The target is a glutathione S-transferase from Gammaproteobacteria.

Target sequence: MELTLYGAIISPFVRKVRLFMLEKGFEYQFEQILPRQVPEWYWKISPLGRIPGLKDGEQSFADSSVICHYLEDKYPSKSNLCGETPLERARISWFEKYADYEIAPLATFTVFFNRVLARPMGLEVNQAAIDSALNKLPKHWDYLEQQLEGKQYLVANRLTLADLALVTHWVNFAYGGEQLDAERWPNLVAHKERVLGRDSAKALLVEEAAFMQKMAASN

Starting minibinder sequence: SRIERLLKLLRANPGDREVVFSLLQNLAEAVAAEKGKTSEADKDRATDLAKDGLHAGMTADEFLDKVS

Predicted structure:
């Protein structure tokens, strides 16, 4: 098993895959891909130039969801994170797609991007987009709060890709200076703390905190 | 122009989804603004266009053609 993961450590989709790999006990090499200087060889791994990319020996894959499902199917373990039954797989996939398609554009691509990355990239902060995203997110938080009623995890009473796909965006949302209201969303806050309190997440967040501190000092 | 600067940034930063999405969103807003479309509904539409463009893996030029 020769696994190399490509990306940037503060990318939520890279974090989703890193959490997945650590929870399943994979050993892997991590190689940084800089957003402004994607090497020519990387396009052969990721045809759209996106991160994360994975190499498994001679095989290469792009897309965080594709990568996680490939690793689950090829290297099964007692820690199945993608679902053991058709119903579990469907429910886990729903929450992963919900996080990737409905949460990410608001929490990460709008709030985190504008507050953390826009000025370093020479863009004005789009405050109207931030305000719009912050007005839309409570309805999504209400839905997820309801889905966590009486549960520690989103699906199957155990940690799955559904949980990892959600909390990864919460990390970027927090980097953007936002905090969940524990009075309105106590289940969501407890879930976030439960998943991010795991050893896998703690190790990654220590590394990311150092990176974020260095990035702030450079600007 | 704003549109030309956004196109340059988008071509230079193809690989990071949060960067690409935000640039597509700003590009769609800028194009809409040239047509006098600056309402909150127009901005919501720009967000939807950016989501579609990101999902489809559009290049900068493909996206510009779509929103123009």
């Amino acid at each position: 098993m020769e696994l190399t993961l490509y990306g940037a450590i503060i990318s939520p989709f890279v974090r989703k895959v890193r959490l997945f790999m650590l929870e399943k006990g994979f050993e892997y090499q991590f190689e940084q891909i800089l957003p402004r200087q994607v090497p020519e060889w990387y396009w052969k791994i990721s045809p759209l130039g996106r991160i994360p990319g994975l190499k498994d020996g001679e095989q290469s894959f792009a897309d965080s969801s594709v990568i996680c499902h490939y690793l689950e199917d090829k290297y099964p373990s007692k820690s199945n994170l993608c679902g053991e039954t058709p119903l579990e797989r469907a429910r886990i996939s729903w929450f992963e797609k919900y996080a990737d398609y409905e949460i990410a554009p608001l929490a990460t691509f709008t709030v985190f991007f504008n507050r953390v990355l826009a000025r370093p990239m020479g863009l004005e902060v789009n405050q109207a987009a931030i305000d719009s995203a912050l007005n839309k997110l409570p309805k999504h938080w209400d839905y997820l709060e309801q889905q966590l009623e009486g549960k520690q995890y989103l699906v199957a009473n155990r940690l799955t890709l559904a949980d990892l796909a959600l909390v990864t965006h919460w990390v970027n949302f927090a980097y953007g200076g936002e905090q969940l209201d524990a009075e309105r969303w106590p289940n969501l806050v407890a879930h976030k703390e439960r998943v991010l309190g795991r050893d896998s997440a703690k190790a990654l967040l220590v590394e990311e905190a150092a990176f974020m501190q260095k990035m702030a000092a450079s600007n | 122009s704003r549109i030309e600067r956004l196109l340059k940034l988008l071509r230079a930063n193809p690989g990071d989804r949060e960067v690409v999405f935000s640039l597509l969103q700003n590009l769609a807003e800028a194009v809409a603004a040239e047509k006098g479309k600056t309402s909150e509904a127009d901005k919501d539409r720009a967000t939807d266009l950016a989501k579609d463009g990101l999902h489809a893996g559009m290049t900068a030029d493909e996206f510009l053609d779509k929103v123009s």

All structures and outcomes described here are computed predictions, and none has been measured.

The first mutant changes the binder by G to S at position 15, E to P at position 29 and K to A at position 51, and is predicted to destabilize the complex. No reliable binding mode emerges, so the cause is uncertain. Proline may distort the second helix, and alanine cannot keep the salt bridge from binder K51 to target E102. The starting design remains the incumbent, the best design so far.

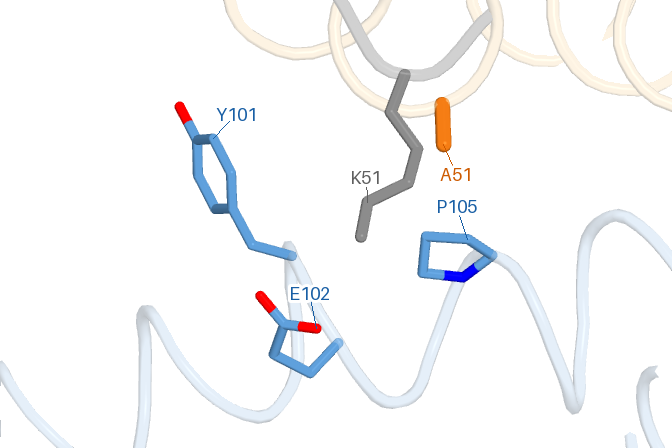
K to A at position 51, overlaid on the earlier pose near target Y101, E102 and P105, with the old side chain gray, the new one orange and target residues blue. Each close-up shows one of several predicted models, with close polar atoms joined by dashes; the text goes by what most predictions agree on, which may be fewer bonds.

Combining S to K at position 22, K to I at position 43 and H to V at position 55 is predicted to destabilize the complex. In the incumbent, binder S22 rests against target F113, and binder H55 against target Y101. A long lysine might crowd the first site, but the mutant cannot be placed with confidence and is dropped.

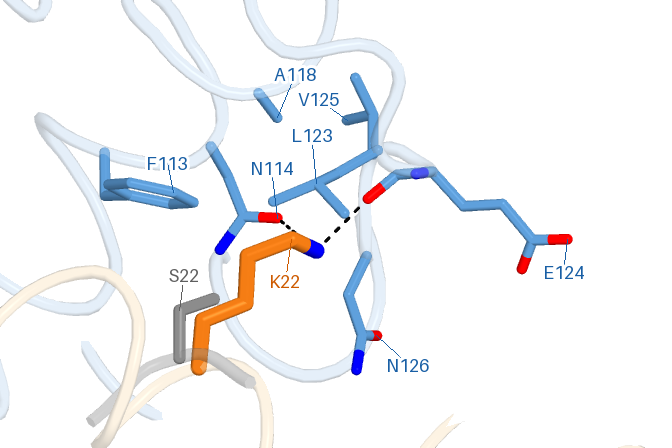
S to K at position 22, near target F113, L123 and N126.

With R to N at position 5, A to R at position 12 and F to K at position 21, predicted stability falls and the incumbent stands. The binding mode is again unresolved. Of the three original residues, only F21 makes substantial contact, with target P105 and F109, so a charge on this nonpolar surface is a plausible cause.

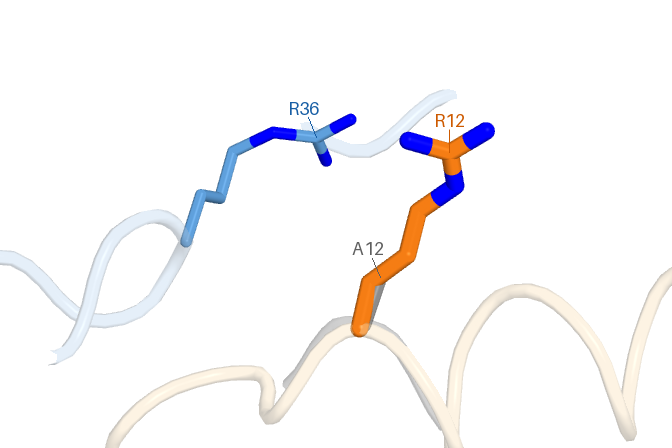
A to R at position 12, overlaid on the earlier pose beside target R36.

The single substitution E to M at position 18 is predicted to stabilize the complex greatly. The glutamate, in the second helix, touches only target F109, whereas methionine reaches target P12, T108, F109, F112, F113 and L117. A flexible, uncharged side chain probably suits this largely hydrophobic pocket better than a carboxylate, which is costly to remove from water. Binder D16 gains a hydrogen bond to target S11, while binder K51 loses its salt bridge. This mutant becomes the incumbent.

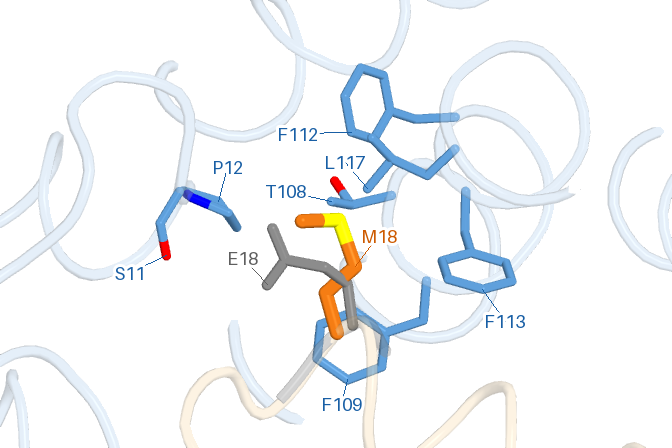
E to M at position 18, among target P12, T108, F109, F112, F113 and L117.

E to A at position 29 is predicted to be strongly destabilizing and is not kept. Alanine cannot form the hydrogen bond that the glutamate makes from the second helix to target N126. Bonds from binder D16 to target S11 and from binder S22 to the backbone of target F109 also disappear, suggesting that E29 helps to seat the helix.

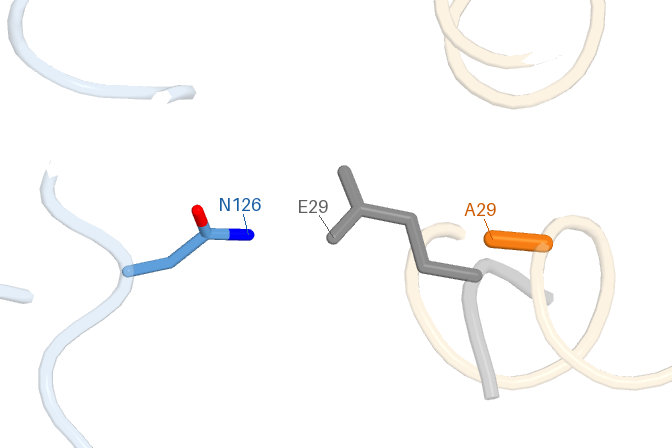
E to A at position 29, beside target N126.

For G to N at position 15, the prediction is a large loss of stability. This residue, in the loop before the second helix, keeps its backbone hydrogen bond to target I51 and adds contact with target V38, but binder D16 loses its bond to target S11. These modest changes do not readily explain so large a penalty. The incumbent is unchanged.

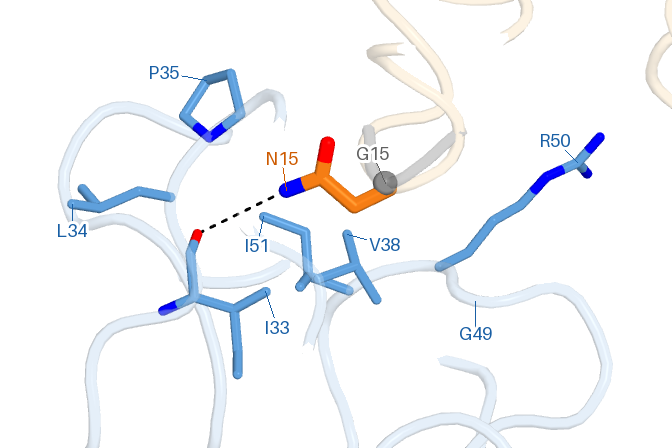
G to N at position 15, near target V38, G49 and I51.

Together, P to S at position 14, G to N at position 15 and V to S at position 19 are predicted to destabilize the complex. Here the asparagine hydrogen-bonds to the backbone of target P35 and G49 and lies against target W43. However, binder position 14 lets go of target V38 and W43, and position 19 now only grazes target F113 and M121. The lost nonpolar packing may outweigh the new bonds, and the mutant is set aside.

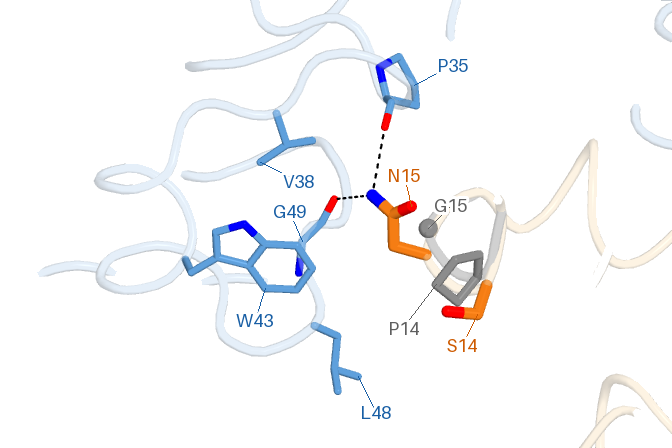
G to N at position 15 and P to S at position 14, with the old binder overlaid on the new pose near target P35, V38, W43 and G49.

G to D at position 15 sharply lowers the predicted stability of the complex. The backbone bond to target I51 is lost, the binder shifts, and the aspartate makes only glancing contacts. Its charge may be partly shielded from water without finding a good partner. The incumbent stays.

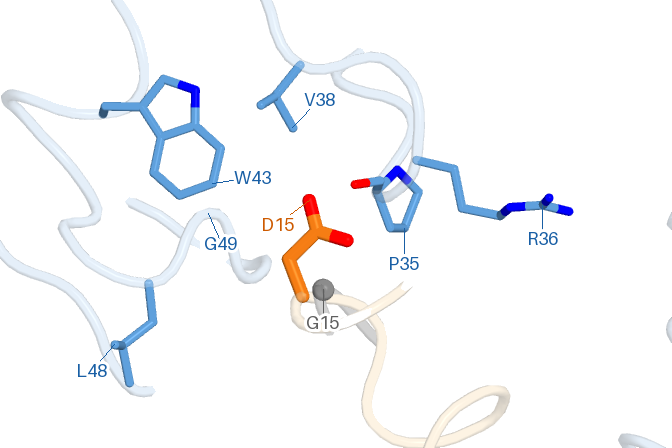
G to D at position 15, with the old binder overlaid on the new pose near target P35, V38, W43 and L48.

A mutant carrying R to E at position 5, G to N at position 15 and T to Q at position 47 is predicted to stabilize the complex. In the third helix, where threonine has no lasting contact, the longer glutamine reaches target L106 and hydrogen-bonds to target S132, K136 and the backbone of A129 and A133. Binder N15 exchanges the bond to target I51 for bonds to the backbone of P35 and G49, while binder E5 makes no steady contact. The binder shifts, and its R2 gains a salt bridge to target E124. Since N15 alone is unfavorable, Q47 is a plausible contributor, but no mutant isolates it. All three substitutions pass into the new incumbent.

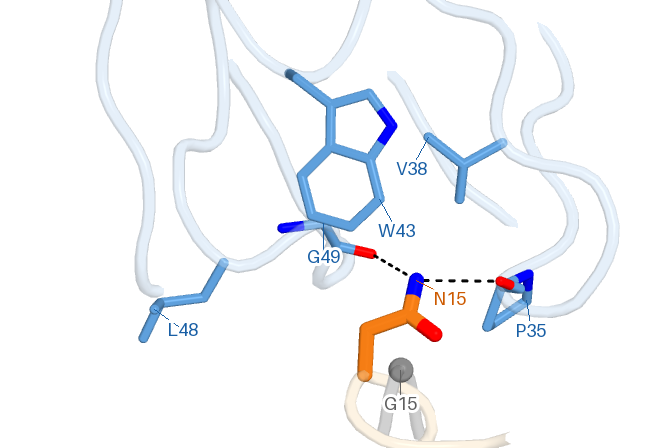
G to N at position 15, with the old binder overlaid on the new pose near target P35, W43 and G49.

Introducing S to H at position 22, E to L at position 29 and D to E at position 44 is predicted to destabilize the complex severely. The histidine adds contacts with target L123 and E124, but the leucine cannot hydrogen-bond to target N126, and binder E44 lacks the bond to target S132. Binder M18 also loses target P12 and T108, perhaps because the larger histidine displaces its helix slightly. None of the three is retained.

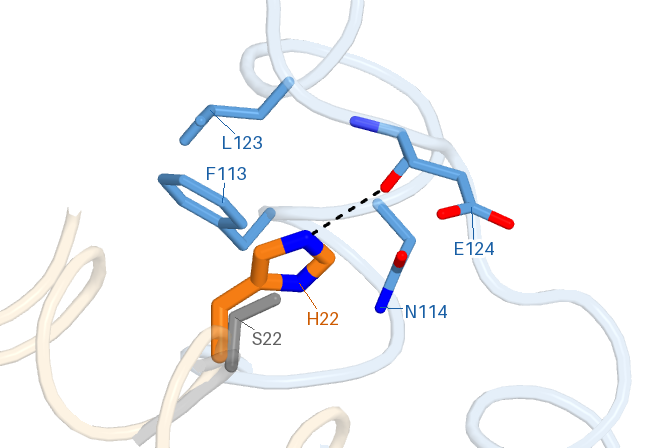
S to H at position 22, near target F113, L123 and E124.

The set of M to V at position 18, D to N at position 44 and D to G at position 48 brings a large predicted destabilization and is discarded. The shorter valine no longer reaches target F113, glycine removes a salt bridge to target K136, and the binder moves. Poorer filling of the pocket, the loss of two negative charges near that lysine and a more flexible third helix could all contribute.

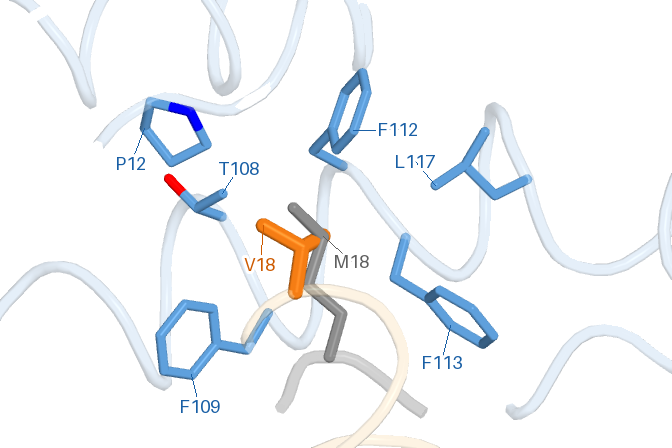
M to V at position 18, among target P12, F109, F112 and F113.

R to K at position 2 is predicted to destabilize the complex greatly, so arginine stays. Although equally charged, lysine does not maintain the salt bridge from the first helix to target E124, and contacts with target P35 and L123 are lost elsewhere. The longer reach and forked end of arginine may be what this pairing needs.

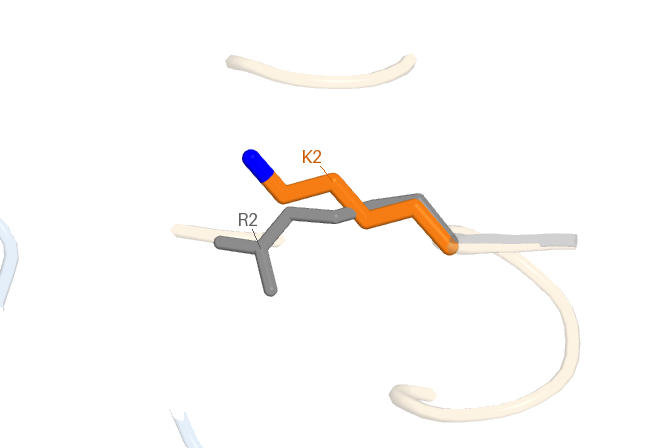
R to K at position 2, with the old binder overlaid on the new pose and no target residue near enough to draw.

A to K at position 33, K to A at position 43 and H to R at position 55 leave predicted stability about the same. Binder position 33 stays clear of the target, and A43 only brushes target A128. Binder R55 still lies against target Y101, though without the hydrogen bond to its backbone. The weakened contacts appear peripheral, and the incumbent is kept.

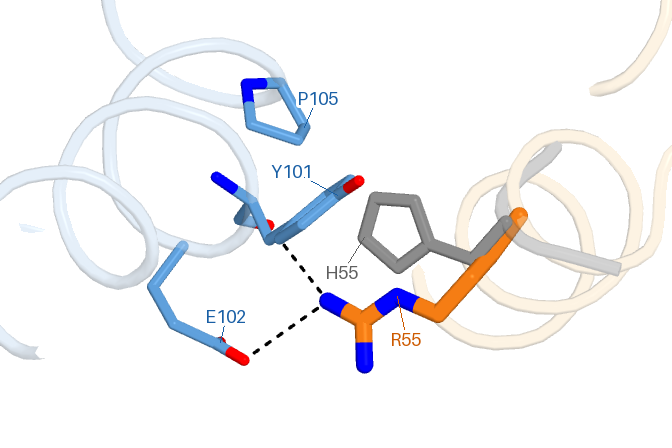
H to R at position 55, near target Y101, E102 and P105.

The mutant with R to E at position 2, S to G at position 22 and N to H at position 26 is predicted to form a much less stable complex. Charge reversal removes the salt bridge to target E124, glycine scarcely meets target F113, and histidine touches target N126 without hydrogen-bonding to it. The first loss echoes the lysine mutant at position 2, although the three effects cannot be separated. The incumbent holds.

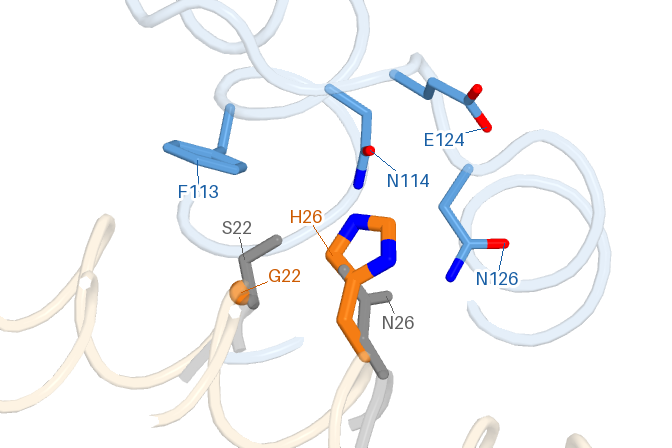
N to H at position 26 and S to G at position 22, near target F113, E124 and N126.

K to R at position 66 has essentially no effect on predicted stability and is not adopted. Neither side chain engages the target from this site in the fourth helix, and the charge is conserved.

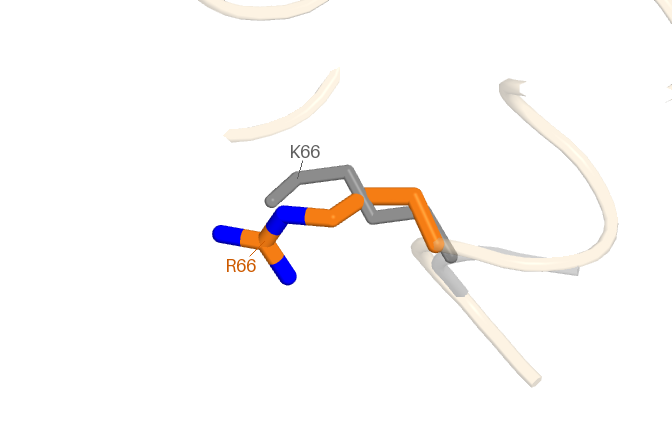
K to R at position 66, with no target residue near enough to draw.

S to A at position 22 is predicted to be about neutral, leaving the incumbent in place. Alanine rests against target F113 as serine does, which suggests that the hydroxyl adds little in this pose.

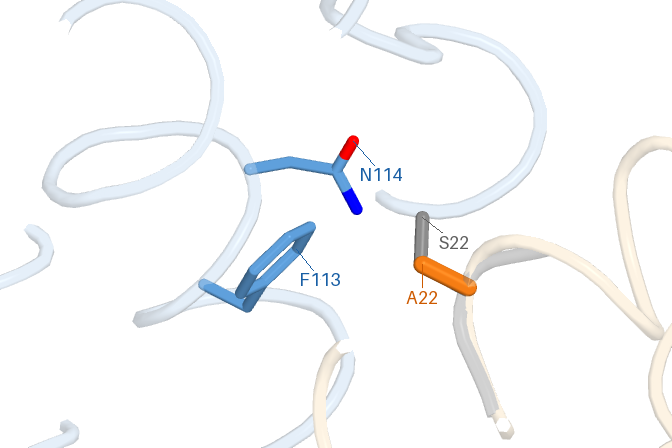
S to A at position 22, beside target F113 and N114.

The best design overall carries R to E at position 5, G to N at position 15, E to M at position 18 and T to Q at position 47. Its interface is modelled with confidence, and its complex is predicted to be far more stable than the starting one.

Final sequence: SRIEELLKLLRANPNDRMVVFSLLQNLAEAVAAEKGKTSEADKDRAQDLAKDGLHAGMTADEFLDKVS

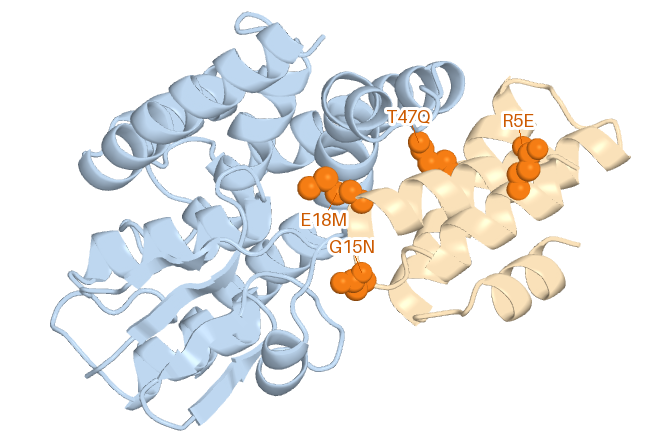
The whole final complex, with the target pale blue, the binder pale orange and the side chains that differ from the start as orange spheres.

Against this target, the predictions most clearly favor a long, flexible hydrophobic side chain at binder position 18, filling the pocket around target F109, F112 and F113. Nonpolar V19 and F21 flank it on the binder, and a small serine or alanine suits position 22. Around this core, they favor polar side chains that reach specific partners: arginine at position 2 for target E124 and glutamate at position 29 for target N126. Support for binder N26 beside target N126, and for binder D44, Q47 and D48 around target S132 and K136, comes only from combined substitutions. Binder position 15 depends on context, with asparagine improving on glycine only alongside E5 and Q47. The predictions argue against charge in the hydrophobic core, aspartate at position 15, and the removal of the polar anchors at positions 2 and 29, even by a substitution as conservative as arginine to lysine.